Side-chain swaps in a nanobody against an Enterobacterales antidote protein

The target is the addiction module antidote protein from Enterobacterales: MKMFNPPHAGEVIAGIMEDLNIGIRELARALAIAPSTASRMVSGTTTITPEMAIKLAAVLGSTPEMWLRIQATYSLEKAQKNVDLSKLNTSYKPQPLNS

The starting nanobody, numbered sequentially along the chain: DVQLVESGGGLVQAGGSLRVSCAASGRSSSLLQYGWFRQAPGKEREFVAAINLIDDSTYYADSVKGRFTISRDSAKNTVYLQMNSLKPEDTAVYYCAAQRLPYDAGYFPAKIYAYWGQGTQVTVSS

In silico complex, binder last:
Amino acid sequence: MKMFNPPHAGEVIAGIMEDLNIGIRELARALAIAPSTASRMVSGTTTITPEMAIKLAAVLGSTPEMWLRIQATYSLEKAQKNVDLSKLNTSYKPQPLNS
Amino acid sequence: DVQLVESGGGLVQAGGSLRVSCAASGRSSSLLQYGWFRQAPGKEREFVAAINLIDDSTYYADSVKGRFTISRDSAKNTVYLQMNSLKPEDTAVYYCAAQRLPYDAGYFPAKIYAYWGQGTQVTVSS
């Protein structure tokens, strides 16, 4: 079993804040959001929305698409630990040639 | 807080193979892009390879394509560079670098990387 533990987007944000030596209030001001919203985002208790991804890209860098991909990768990994595939009907799945 | 430690360098004959490793420690779980750079004596540091940990996309300098492979071990927070068909011109100090945010494909200048290891020497004898 291979362990993959992608960070939630808040963990990435927290690391950048450490690198820049800024706190929640500075982040909130930069993103034009409430400090409580910034705190929940950094702690990973909220999902990064497309609107927030646009803001994060403008303020912290990268692209909105990358921020959304970071969120999706975390969410998928977390969900896969709890989803039981053995009861699913997979007969509709396209078959690989001669596999 | 973040440390990158390379290992696995050494002396190898031309045509041989070597694998170097980059182990990340400290607050490293949010480092999402790793790169390998190299610097030969009297030359500027040059890009070798990069990996985006979000989608496992890999990128290579033209001089190493088909000979070098970058990979990762997510369980050990370690990135590898497998170097095959080594040539004397591959002789250099190899540096691991890391950044929290992945950048778009195909351009990975050294200046985007926030964290660097101390380097490991690779020497290829003829």

Nobody has measured binding here, so every structure and outcome below is a computed prediction.

The first mutant changes the nanobody's Pro102 to Trp and Tyr115 to Asn, both in CDR3. Pro102 rests against the target's Met66 and hydrogen-bonds through its backbone to Ser62, while Tyr115 hydrogen-bonds to the target's Asp19. Predicted binding is reduced, so the starting design remains the baseline. Trp102 repeats the proline's contacts, but Asn115 has no lasting partner. The shorter side chain probably cannot reach Asp19, though either swap could be responsible.

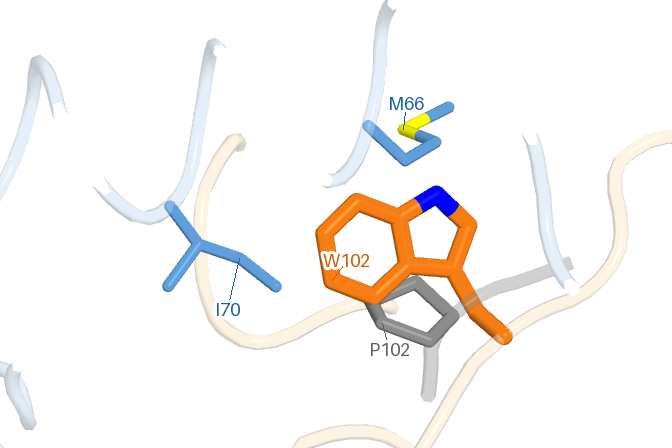
Pro102 to Trp beside target Met66 and Ile70, with the old side chain gray, the new one orange and target residues blue. These views use one predicted model apiece and draw its polar contacts as dashes; the text goes by what most predictions agree on, which may be fewer bonds.

Next come Ser29 to Val and Leu32 to Thr in CDR1. Ser29 only grazes the target's Pro7, whereas Leu32 lies against both Pro7 and Ile70. The modelled interaction gets much weaker. The nanobody shifts on the target, Val29 makes no stable contact, and Thr32 meets target Val12 instead. A small polar residue is plausibly a poor substitute for leucine on this nonpolar patch.

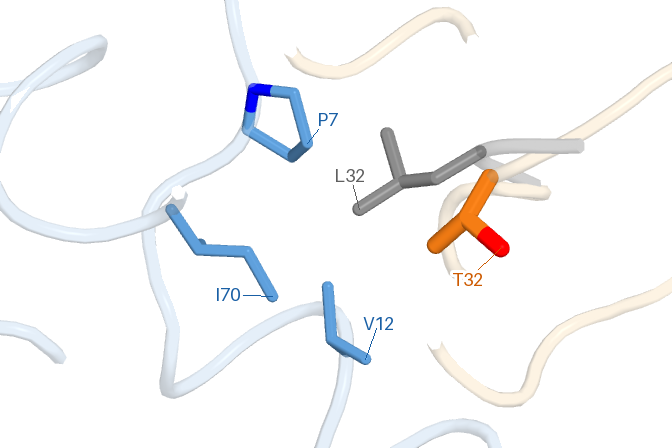
Leu32 to Thr, with target Pro7, Val12 and Ile70.

Asp55 to Leu replaces a CDR2 residue that forms a salt bridge with the target's Arg69. The swap is computed to be favorable, and this mutant becomes the baseline. Leu55 lies against both Arg69 and Met66 of the target. The nanobody's Ile54 also gains Met66, and its Leu32 and Leu53 pick up target Met3, although framework Arg72 leaves target Phe4. The wider packing seems to outweigh the salt bridge, which makes sense because arginine offers a long hydrocarbon stem as well as a charge.

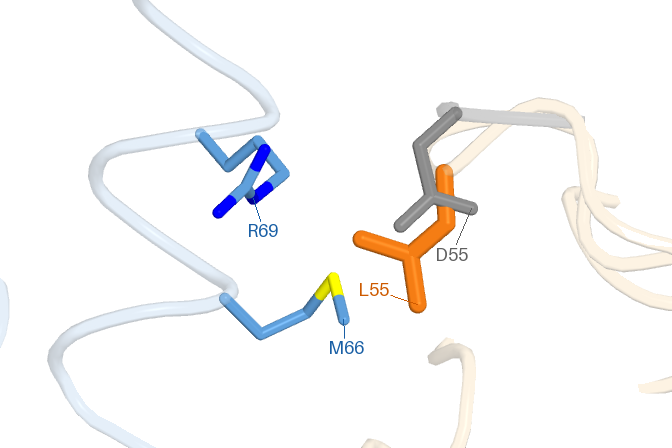
Asp55 to Leu, with target Met66 and Arg69.

Next door in CDR2, Asp56 to Trp changes a residue that just brushes the target's Lys2. Predicted binding is essentially unchanged, and the baseline stays. Trp56 covers target Met1 and Lys2, while the nanobody's Tyr115 stops packing against Asp19. Chain ends are often mobile, so added contact there may be worth little.

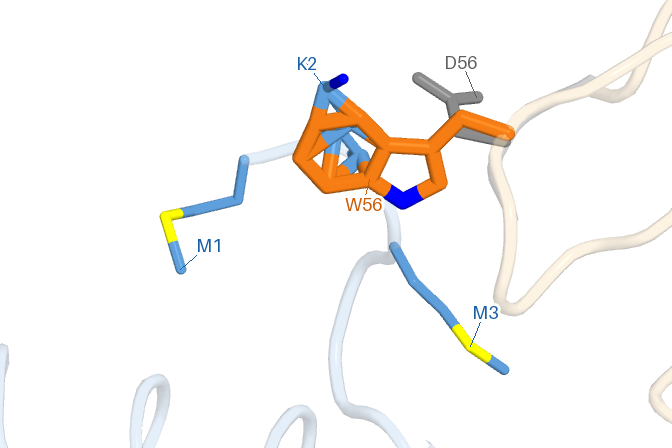
Asp56 to Trp, with target Met1, Lys2 and Met3.

The following mutant pairs Ile54 to Ser in CDR2 with Arg100 to His in CDR3. Ile54 nestles among the target's Met66, Arg69, Ile70 and Thr73. Arg100 lies along target Gly15 and Ile16, hydrogen-bonds to the Gly15 backbone and forms a salt bridge with Asp19. The mutant is inferior by the score and is dropped. Ser54 has only a backbone hydrogen bond to Arg69, and His100 touches only Gly15. Both positions give up contacts, so this pair alone cannot tell us which loss matters.

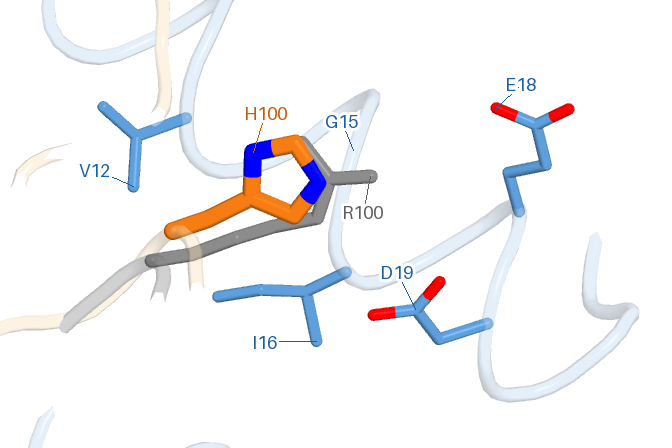
Arg100 to His, with target Gly15, Ile16 and Asp19 among the residues drawn.

Then we have Leu53 to Ile in CDR2 and Asp104 to Ile in CDR3. Leu53 leans on the target's Met3, and Asp104 skims its Thr63 and Met66. Together they are computed to be unfavorable, and neither is kept. Ile104 does settle against Met66, but both Ile53 and the nanobody's Leu32 lose Met3. Isoleucine branches closer to the backbone than leucine, which may spoil the fit at position 53.

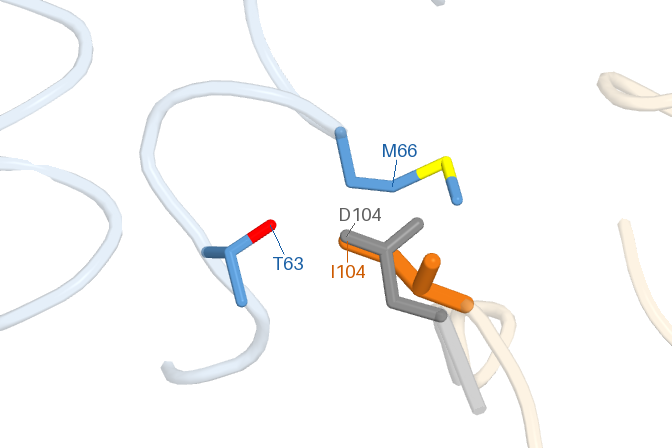
Asp104 to Ile, with target Thr63 and Met66.

Leu32 to Val and Leu53 to Met alter both leucines that touch the target's Met3, with Leu32 also contacting Pro7 and Ile70. This combination is predicted to be very damaging. Val32 holds on to Pro7 alone, Met53 meets target Phe4 instead of Met3, and the nanobody's Ser30 and Ile54 lose target Val12 and Thr73, respectively. Both replacements are hydrophobic, so length and shape appear to matter here too.

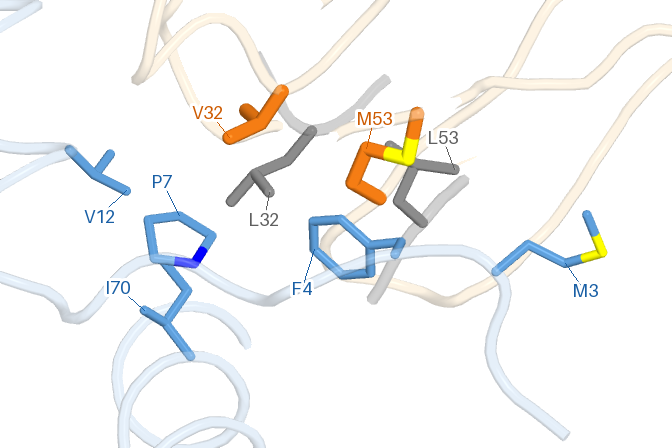
Leu32 to Val and Leu53 to Met, with target Met3, Phe4, Pro7, Val12 and Ile70.

Back in CDR3, Arg100 to Trp comes with Pro102 to Thr. The arginine engages the target's Gly15, Ile16 and Asp19, and the proline its Ser62 and Met66. Predicted binding is sharply reduced. Thr102 preserves the proline's contacts, and Trp100 still covers Gly15 and Ile16, with a hydrogen bond to Asp19 replacing the salt bridge and none to the Gly15 backbone. The nanobody's Ser30 trades target Val12 for a hydrogen bond to Glu11, and its Leu32 loses Met3. These changes hardly explain so large a drop, though tryptophan's bulk or the loss of proline's rigidity could contribute.

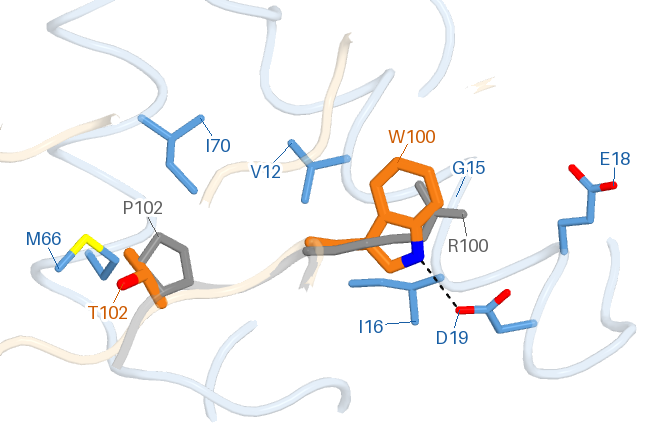
Arg100 to Trp and Pro102 to Thr, with target Gly15, Ile16, Asp19 and Met66 among the residues drawn.

Another mutant combines Arg27 to Leu in CDR1 with Pro102 to Phe. Arg27 has a salt bridge to the target's Glu18, and Pro102 again starts on target Ser62 and Met66. The modelled interaction gets weaker. Leu27 touches Glu18 without pairing with its charge, and Phe102 does what the proline did, while the nanobody's Leu32 loses Met3 and Ile54 loses Met66. Either the missing charge pair or a less constrained CDR3 might be the cause.

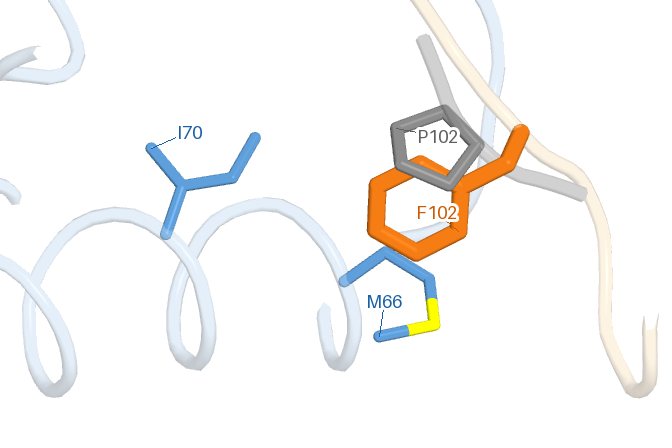
Pro102 to Phe, with target Met66 and Ile70.

Leu32 to Ser and Leu101 to Phe change CDR1 and CDR3 together. Leu32 spans the target's Met3, Pro7 and Ile70, and Leu101 sits among its Ile16, Gly61, Ser62 and Trp67. The result is far inferior by the score. The model cannot place this nanobody reliably, so there are no new contacts to interpret. Serine may leave a gap and phenylalanine may crowd its site, but both are guesses.

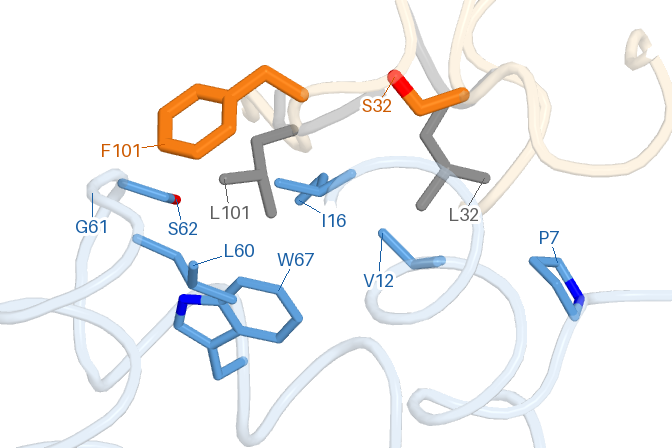
Leu101 to Phe and Leu32 to Ser, with target Pro7, Val12, Ile16 and Trp67 among the residues drawn.

Arg100 to His returns, this time with Lys111 to Ser, also in CDR3. Arg100 has its contacts with target Gly15, Ile16 and Asp19, while Lys111 has no regular partner. Predicted binding is improved, and both swaps join Leu55 in the baseline. His100 touches only Gly15, Ser111 stays off the target, and the nanobody's Asp1 no longer sits near the like-charged target Glu18. That relief may help, but the contacts do not really explain the gain or assign it to one swap. The Asp19 salt bridge looks dispensable, which points to Ile54 to Ser as the likely problem in the earlier His100 mutant.

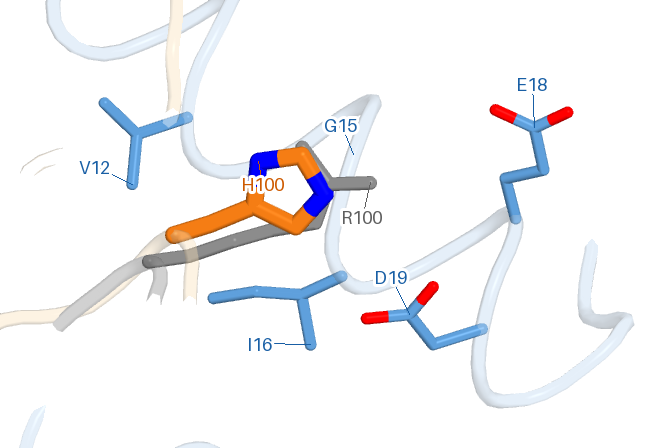
Arg100 to His, with target Val12, Gly15, Ile16, Glu18 and Asp19.

On this baseline, Leu55 to Glu is combined with Ala105 to Gly in CDR3. Leu55 rests on the target's Met66 and Arg69, and Ala105 has no persistent contact. The pair is predicted to be tolerated, with no clear gain, and is not carried forward. Gly105 stays clear, while Glu55 keeps both packing partners and restores the salt bridge to Arg69. Since glutamate does about as well as leucine, the original aspartate's shortcoming was probably its failure to reach Met66 rather than its charge.

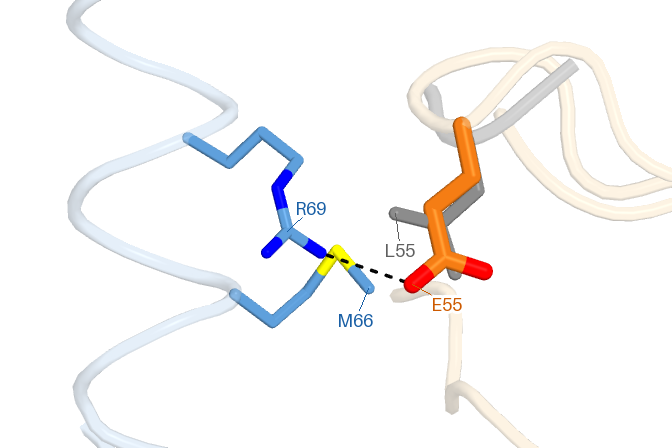
Leu55 to Glu, with target Met66 and Arg69.

Now take Asp56 to Met and Leu101 to Glu. Asp56 is in marginal contact with the target's Met1, and Leu101 occupies the site formed by target Ile16, Gly61, Ser62 and Trp67. This mutant is computed to be unfavorable. Met56 finds no stable partner, and Glu101 retains Ile16 and Ser62 but loses Gly61 and Trp67. Position 56 accepted tryptophan earlier, so the likelier cost is putting a charge into a largely nonpolar site.

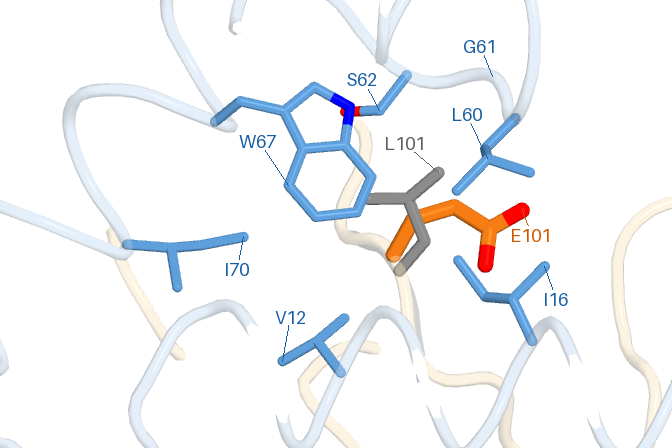
Leu101 to Glu, with target Ile16, Gly61, Ser62 and Trp67 among the residues drawn.

Arg27 to Leu is then tried with Ile54 to Glu. Arg27 pairs with the target's Glu18, and Ile54 contacts its Met66, Arg69, Ile70 and Thr73. The modelled interaction gets weaker. Glu54 still packs against Met66, Arg69 and Ile70, and adds a salt bridge to Arg69 and a hydrogen bond to Thr73. However, Leu27 loses Glu18 and the nanobody's Leu53 loses Met3. The new polar bonds may not repay the cost of stripping water from glutamate, or the lost Arg27 salt bridge may dominate.

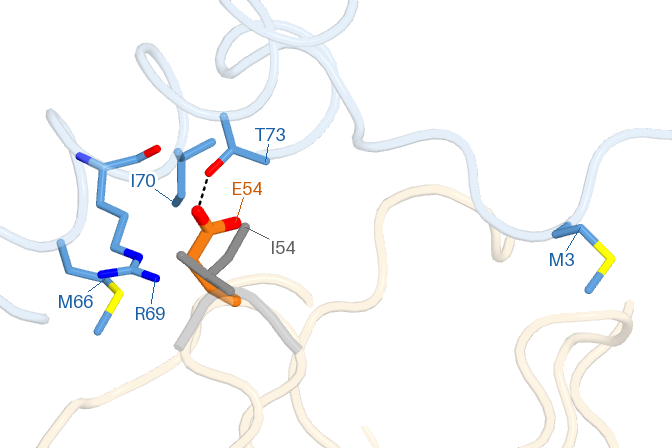
Ile54 to Glu, with target Met3, Met66, Arg69, Ile70 and Thr73.

Ser30 to Thr in CDR1 comes with Pro109 to Arg in CDR3. Ser30 lies against the target's Pro7, Glu11 and Val12, and Pro109 has no consistent contact. The pair is predicted to be advantageous, and both swaps enter the baseline. Thr30 keeps Pro7 and Glu11 but not Val12, and Arg109 stays off the target. The contacts leave this gain unexplained. Threonine's extra methyl might fit more snugly, or position 109 might influence the loop's shape.

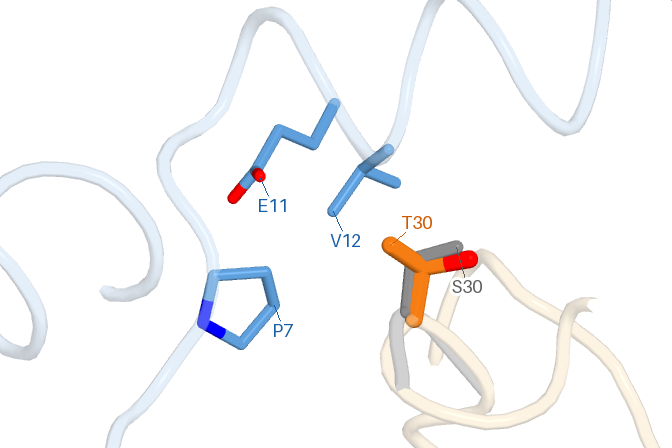
Ser30 to Thr, with target Pro7, Glu11 and Val12.

Ser28 to Thr changes a CDR1 residue that has no stable hold on the target. Predicted binding is about the same, so the baseline stands. Thr28 makes no contact either. The nanobody's Thr30 and Asp104 gain target Val12 and Met66, respectively, while Tyr115 stops packing against Asp19, and these small adjustments apparently amount to little.

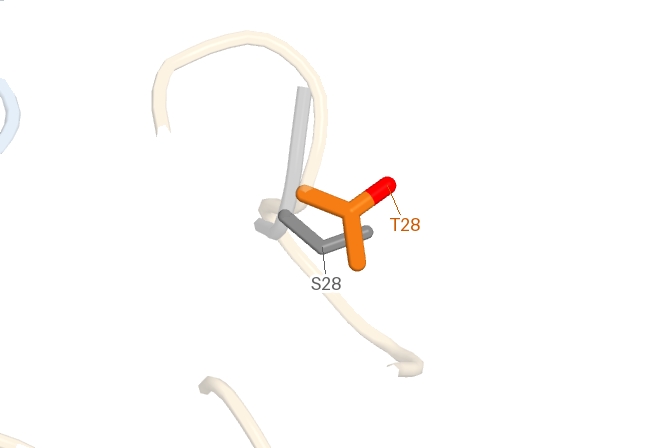
Ser28 to Thr, with no target residue near enough to draw.

Ser28 to Thr is also paired with Ala110 to Glu in CDR3, where neither original residue engages the target. The pair is computed to be neutral and is not kept. Both new side chains stay off the target, which probably explains the indifference. The nanobody's Asp1 comes near target Glu18 again without an evident penalty, suggesting that this repulsion is minor.

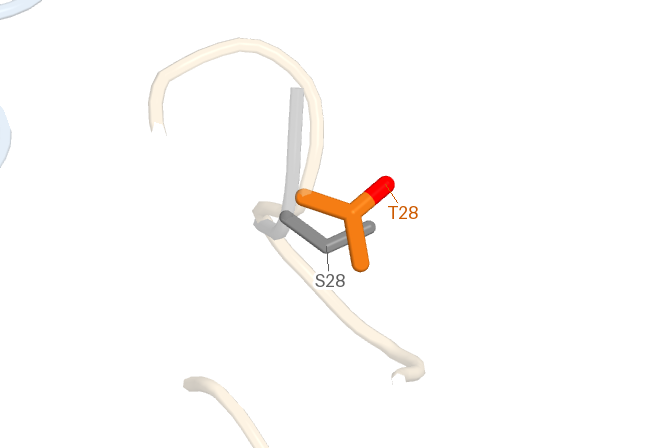
Ser28 to Thr in the double mutant, again with no target residue within drawing range.

The best design carries Ser30 to Thr, Asp55 to Leu, Arg100 to His, Pro109 to Arg and Lys111 to Ser. Its predicted binding is greatly improved over the start, and the model is confident about its interface.

Its sequence is: DVQLVESGGGLVQAGGSLRVSCAASGRSSTLLQYGWFRQAPGKEREFVAAINLILDSTYYADSVKGRFTISRDSAKNTVYLQMNSLKPEDTAVYYCAAQHLPYDAGYFRASIYAYWGQGTQVTVSS

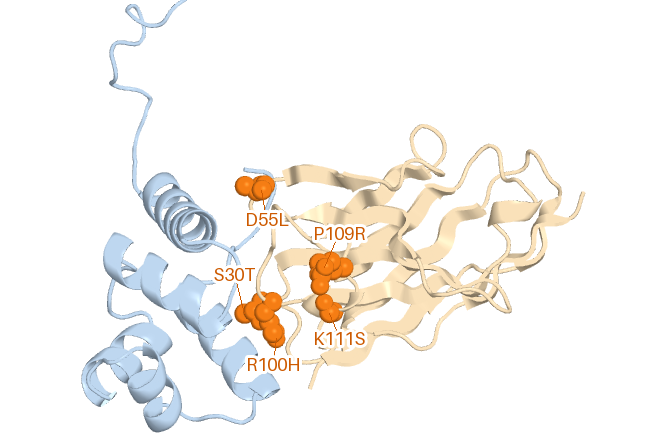
The final complex, with the target pale blue, the nanobody pale orange and the side chains that differ from the start as orange spheres.

The predictions favor a binder that covers this target's nonpolar surface with well-fitted aliphatic side chains. That means Leu32 on target Met3, Pro7 and Ile70, Leu53 on Met3, Ile54 among Met66, Arg69, Ile70 and Thr73, and Leu101 against Ile16, Gly61, Ser62 and Trp67. Binder position 55 appears to need enough reach to pack on both Met66 and Arg69, which leucine and glutamate each provide.

Around this core, the favored design has Thr30 on target Pro7 and Glu11, His100 on Gly15 and Ile16, and Pro102 on Met66 and Ile70. Its polar links run from Arg27 to target Glu18, from Tyr115 to Asp19, and from the Pro102 backbone and Tyr103 to Ser62.

The predictions argue against shortening Leu32, reshaping Leu53, putting polar residues at 54 or 101, and replacing Arg27, Pro102 or Tyr115, although all these warnings come from paired swaps. They also show little return on adding bulk against the target's N-terminal tip, and they generally favor keeping the hydrophobic fit over adding another salt bridge.